# Fitting a nanobody to a helix of a Nicotiana cystatin

A single helical serine of the target touched three side chains of the starting nanobody, and a leucine and an isoleucine formed a hydrophobic patch beside it. The target was a cystatin domain-containing protein from Nicotiana attenuata.

Target sequence: MRIARSGTSITGSGMRARLGFDISVHPGASFMASIAQLRSYLKNPKEKQIYTELCNLVIGIFNSQNPKEYEFVEIVKVNASFAAGTWFYFTFQARDTDDAVKIFQALVWDGINGTRKVEFCRLKKFIK

Starting nanobody: EVQLQASGGGLVQAGGSLRLSCAASRSLSDFVVMGWYRQAPGKQRELVASIDNEDDTNYPDSVKGRFAISRDNAENTVYLQMNSLKPEDTAVYYCNTLLPNAKRFWGQGTQVTVSS

Structure prediction before any mutation:
Amino acid sequence: MRIARSGTSITGSGMRARLGFDISVHPGASFMASIAQLRSYLKNPKEKQIYTELCNLVIGIFNSQNPKEYEFVEIVKVNASFAAGTWFYFTFQARDTDDAVKIFQALVWDGINGTRKVEFCRLKKFIK
Amino acid sequence: EVQLQASGGGLVQAGGSLRLSCAASRSLSDFVVMGWYRQAPGKQRELVASIDNEDDTNYPDSVKGRFAISRDNAENTVYLQMNSLKPEDTAVYYCNTLLPNAKRFWGQGTQVTVSS
Repeated sequence: MRIARSGTSITGSGMRARLGFDISVHPGASFMASIAQLRSYLKNPKEKQIYTELCNLVIGIFNSQNPKEYEFVEIVKVNASFAAGTWFYFTFQARDTDDAVKIFQALVWDGINGTRKVEFCRLKKFIK
Repeated sequence: EVQLQASGGGLVQAGGSLRLSCAASRSLSDFVVMGWYRQAPGKQRELVASIDNEDDTNYPDSVKGRFAISRDNAENTVYLQMNSLKPEDTAVYYCNTLLPNAKRFWGQGTQVTVSS
């Protein structure tokens, strides 16, 4: 299983990926019917454990592809799109070896047959 | 649960070659990514090579072009071919795997010593 490198330029697709992570501001009927923010895990420890496991899988793969190692800290936000499985848009914190906390965004497939695929993982870009 | 057995280390002259093997106790298809790491005395452990189930590989610049990771699914074994070895490649080498549940397993290390 391979994920895209963090910080890689995403021309043309970056706006759509950004919208999948940031739907709390503008819930449109057609777009939001396919992607929704999940909040139930805040009150459901078993659900939160599953999402934490997925975020740990993401950062584990990221660390195997990058020289700097990160440790998962906490979930920031979870958006999802439901099909024959779930597309998760995770926003989460991870700490580097210098104790700096960074924000990551990852797109993860969790299939009903147990198949998991990480489409990409990236550091949230600094602007200026 | 995964058990990993690394072997193939030893003493070699600079410019020489070694091949490390990592035998797994279960099918390699169960793993998300398999890798080799190394740790020299007084230094932090560093990634040397990784390979996933689609045979996509990654190497740091320090070994790119000299080291090659590969796998044999029939033998449940991952290999690290090390060519053009340098004294700075001297370290204990560890293999490791990552499972879909995010657990990571490490083999015992194998010593590689490159003499000048």

All structures and effects on binding were computed, and none was measured. Residues are numbered sequentially along each chain, not by an antibody scheme.

## 1. L98S

L98S brought a large predicted loss. In the nanobody's CDR3, Leu98 had rested on target Leu57, Gly60 and Ile61; with serine, no reliable binding arrangement emerged. A small polar group probably could not cover this nonpolar stretch of helix.

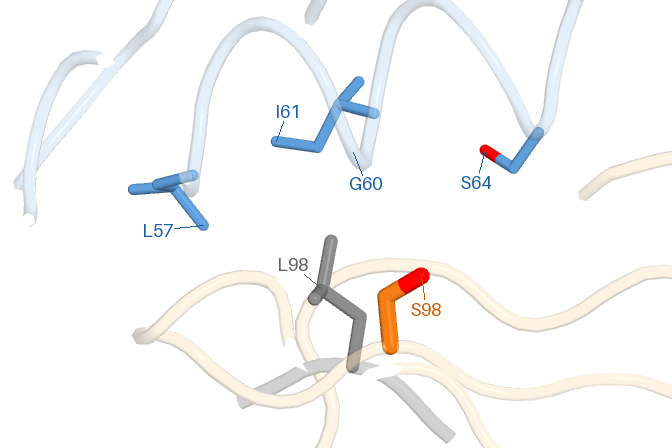
L98S is shown with the old side chain in gray, the new in orange, and target Leu57, Gly60, Ile61 and Ser64 in blue. Only one of the repeated predictions is pictured each time, with dashes for its possible hydrogen bonds; some don't hold up in repeat predictions, and the text doesn't count them.

## 2. L98W/A102V

Computed binding went down sharply with L98W/A102V. Both CDR3 side chains grew where they had met the helix, Leu98 over target Gly60 and its neighbors, and Ala102 against target Asn56 and Leu57. The complex became uncertain, perhaps through crowding, though neither change could be blamed alone.

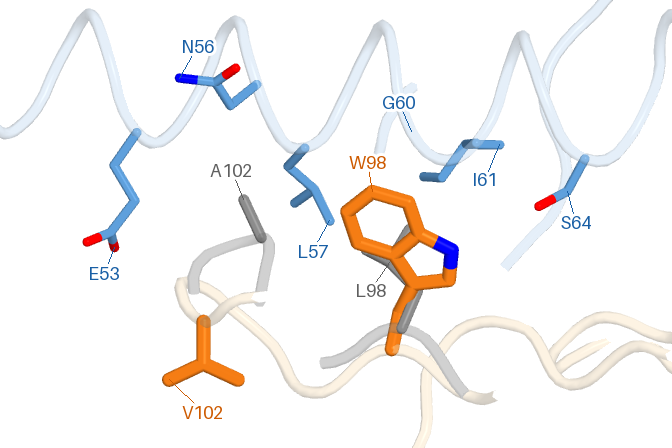
L98W/A102V is laid onto the earlier pose beside target Asn56, Leu57, Gly60 and Ile61.

## 3. N101H

N101H was strongly disfavored by the calculation. Asn101 in CDR3 had only grazed target Glu53 and Arg116, yet the variant could not be placed reliably. Such light contacts did not explain the loss.

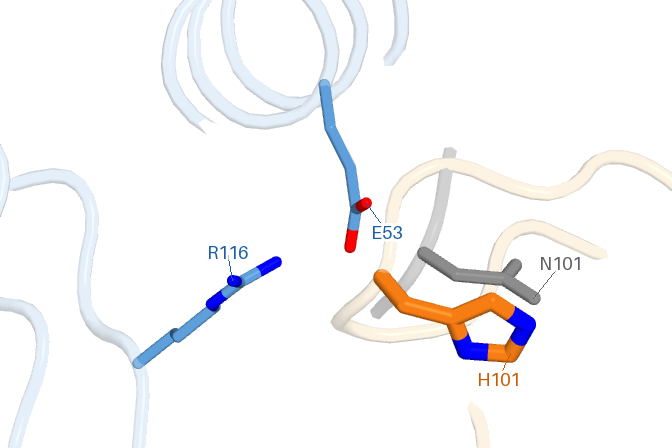
N101H appears with target Glu53 and Arg116.

## 4. D56L

With D56L, computed binding went down. Asp56 in CDR2 had no consistent partner on the target, so no broken contact accounted for the loss or the variant's uncertain placement.

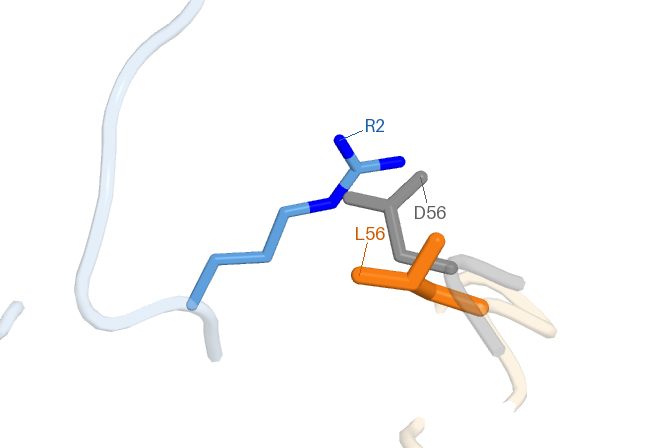
D56L is drawn with target Arg2.

## 5. N101K

N101K produced a large predicted loss. A lysine in CDR3 might have paired with target Glu53 or been repelled by target Arg116, but no dependable complex formed. Together with step 3, this suggested that asparagine supported the loop's shape.

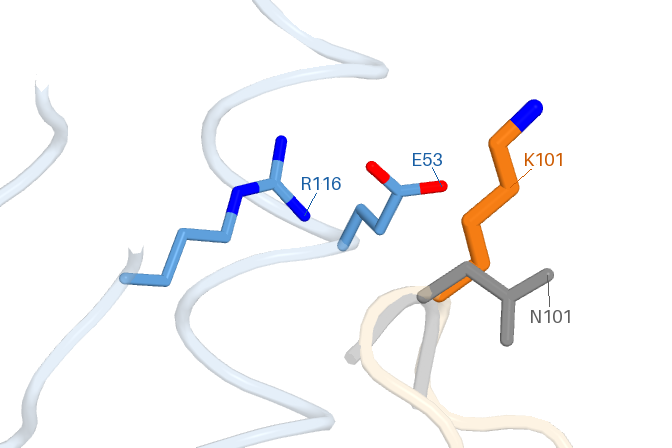
N101K is shown near target Glu53 and Arg116.

## 6. V32E

The calculation heavily disfavored V32E. Val32 in CDR1 had lain against target Leu57 and Ile61, whereas the glutamate variant found no convincing fit. Burying a charge against these hydrocarbon side chains was probably costly.

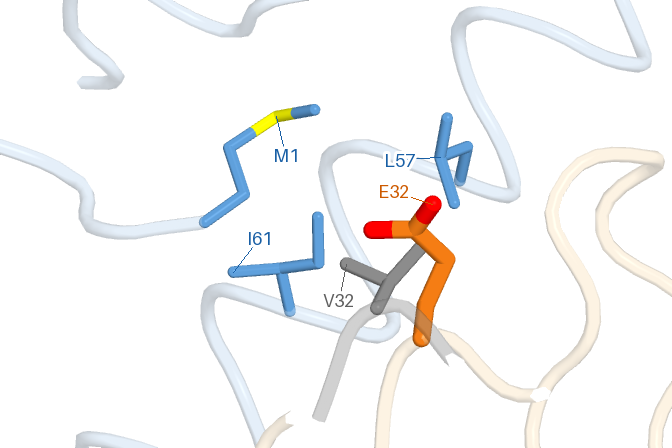
V32E appears beside target Met1, Leu57 and Ile61.

## 7. R104L

R104L sent computed binding far down. Arg104 in CDR3 had merely brushed target Gly60, too little to explain why leucine left the docking unresolved. The starting nanobody remained the best design so far.

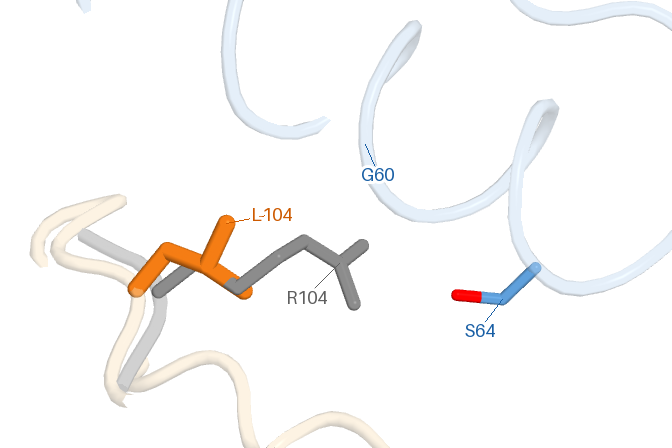
R104L is overlaid on the earlier pose with target Gly60 and Ser64.

## 8. V33S

V33S gave a predicted gain and was carried forward. Val33 in CDR1 had pressed against target Ser64, and the new serine formed a hydrogen bond with it. Supplying this polar residue with a polar partner plausibly explained the gain.

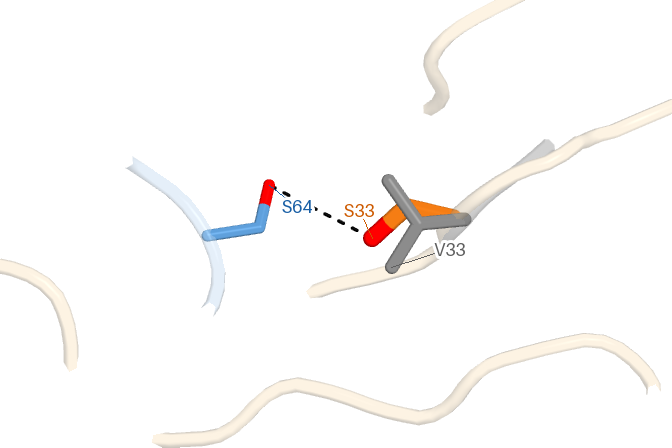
V33S is shown with target Ser64.

## 9. A102G

Computed binding went up with A102G, which joined V33S in the best design so far. Ala102 in CDR3 had sat against target Asn56 and Leu57; glycine only skimmed these and Glu53.

Elsewhere, framework Gln44 gained a hydrogen bond to the backbone of target Thr97, while nanobody Ser33 lost its bond to target Ser64. Removing a methyl group may have let the nanobody settle differently, with effects well beyond the changed residue.

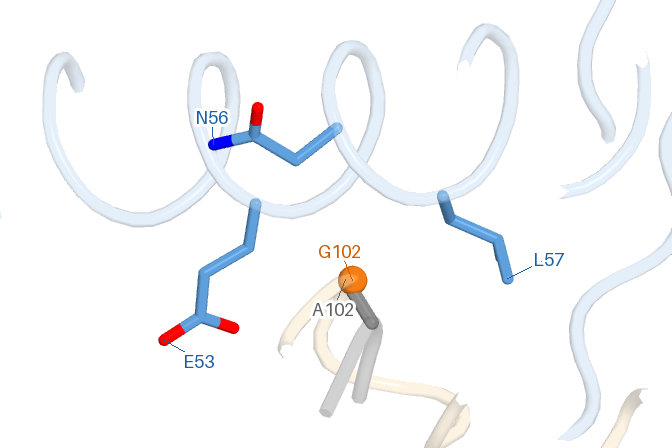
A102G is drawn beside target Glu53, Asn56 and Leu57.

## 10. D52W/R104N

D52W/R104N left computed binding about level and was not kept. In the best design so far, CDR2 Asp52 touched target Arg2, and CDR3 Arg104 now formed a salt bridge with target Glu69.

The variant docked differently, with Trp52 against target Ile61, Arg116, Lys117 and Val118, and Asn104 hydrogen-bonded to the backbone of target Gly60. The new contacts may have offset those lost, but the effects of the two changes could not be separated.

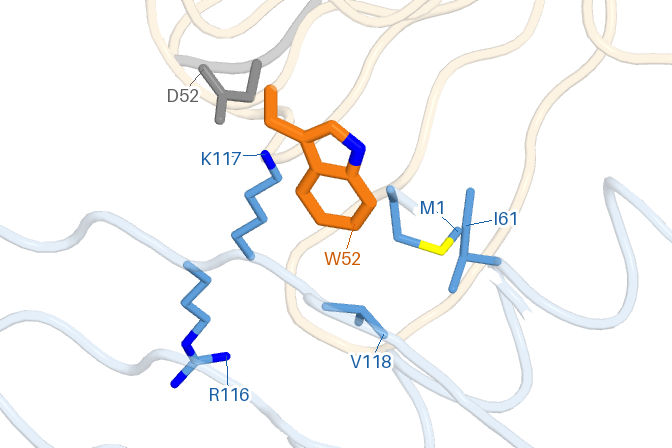
D52W is shown with the old nanobody laid onto the new pose, among target Met1, Ile61, Arg116, Lys117 and Val118.

## 11. D56E

D56E was essentially neutral in the calculation, so aspartate stayed. By now, nanobody Asp56 lay against target Arg2 in a salt bridge, and the longer glutamate made the same kind of contact with target Arg5. Trading one arginine for another appeared to be an even exchange.

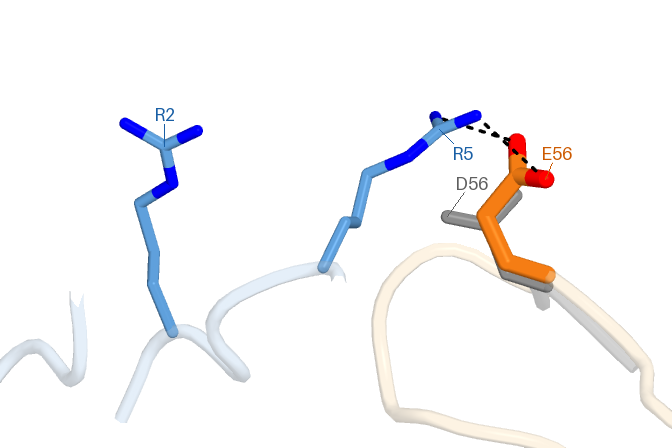
D56E appears with target Arg2 and Arg5.

## 12. S50V

A large predicted loss followed S50V. Ser50 in CDR2 had nestled against target Ser64 and hydrogen-bonded to its backbone. Valine is bulkier and lacks the hydroxyl, and either difference may explain why the variant had no well-defined position.

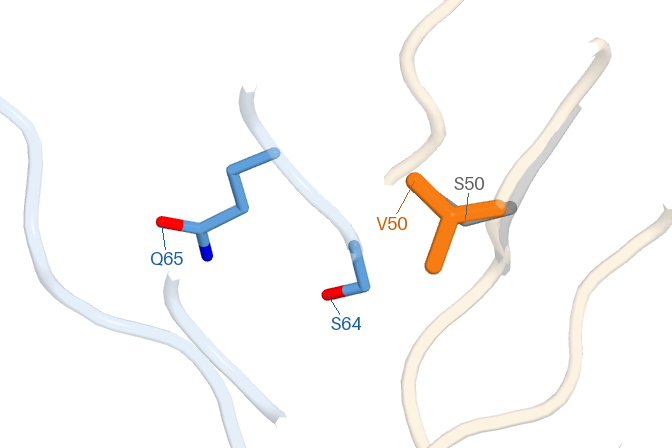
S50V is superimposed on the earlier pose near target Ser64 and Gln65.

## 13. S33V/N58Y

S33V/N58Y was favored by the calculation and became the best design so far. Nanobody Ser33 had retained only a faint contact with target Ser64, and restoring valine restored the packing. In CDR2, Asn58 had touched target Gln65, while the larger Tyr58 reached Asn66 as well.

Broader packing at the end of the helix was a likely reason, although neither change earned the credit alone. Step 8 had compared serine and valine in a different background.

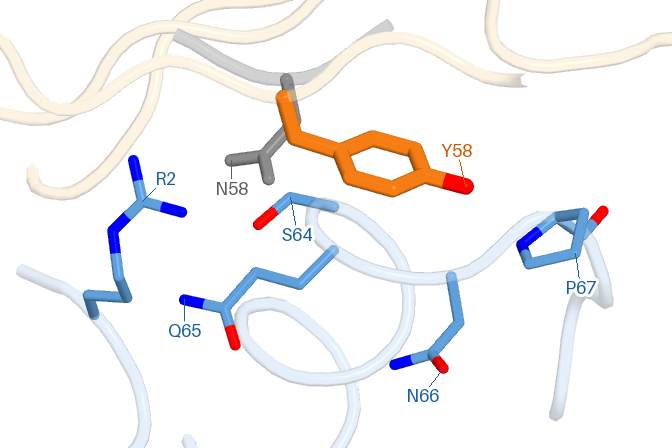
N58Y is drawn with target Arg2, Ser64, Gln65, Asn66 and Pro67.

## 14. D56T/G102N

Computed binding fell steeply with D56T/G102N. Threonine removed the nanobody charge that had paired with target Arg2, and asparagine added bulk where Gly102 had skimmed the helix. Either or both could have prevented a credible complex.

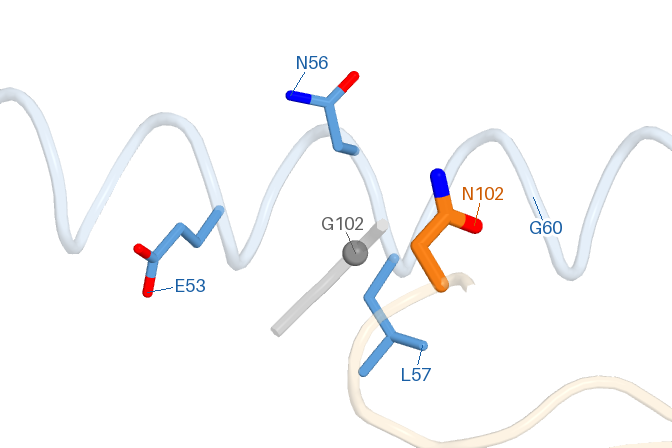
G102N is shown beside target Glu53, Asn56, Leu57 and Gly60.

## 15. L99A

L99A made little predicted difference and was not carried forward. Leucine and alanine at this CDR3 position both made only glancing contact with target Leu57, suggesting a minor role for the side chain. Nanobody Val32 lost its packing against target Ile61 without an evident cost.

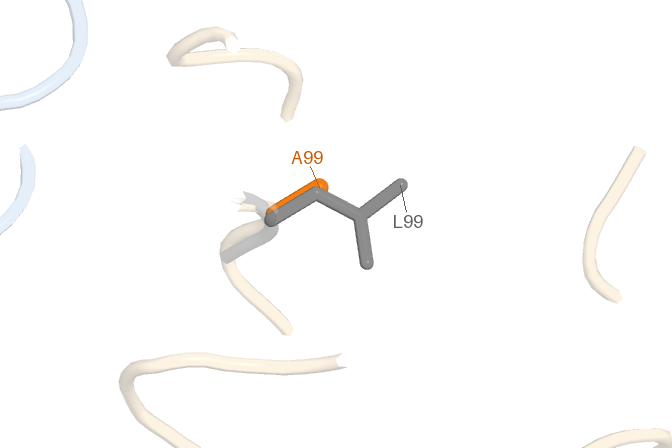
L99A is shown with no target residue close enough to be drawn.

## The resulting design

The best design overall came from step 13 and showed a large predicted gain over the start, with moderate confidence in its modelled interface. Because position 33 had returned to valine, its net changes were N58Y/A102G.

Final nanobody: EVQLQASGGGLVQAGGSLRLSCAASRSLSDFVVMGWYRQAPGKQRELVASIDNEDDTYYPDSVKGRFAISRDNAENTVYLQMNSLKPEDTAVYYCNTLLPNGKRFWGQGTQVTVSS

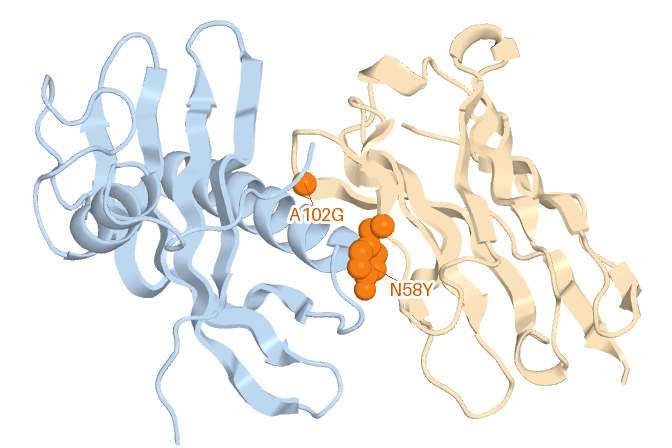
The final complex has the target in pale blue, the nanobody in pale orange, and N58Y/A102G marked by orange spheres.

## What the target wants from a binder

The predictions favored moderately sized hydrophobic side chains, nanobody Val32 and Leu98, over the target's Leu57 and Ile61 patch. Around target Ser64, the nanobody used Leu47 for packing and the small Ser50 for a hydrogen bond, while position 33 accepted serine or valine depending on context. Tyr58, favored together with Val33, extended coverage to target Asn66.

At the edges, the favored design paired an acidic residue at nanobody position 56 with an N-terminal arginine of the target, and nanobody Arg104 with target Glu69. Its CDR3 did best with asparagine at 101 and glycine at 102, next to the backbone hydrogen bond from Pro100 to target Arg116.

In the nanobody, the predictions argued against glutamate at 32, valine at 50, serine at 98, histidine or lysine at 101, and leucine at 56 or 104. Extra bulk at 98 or 102 also looked unfavorable, although that evidence came only from paired changes.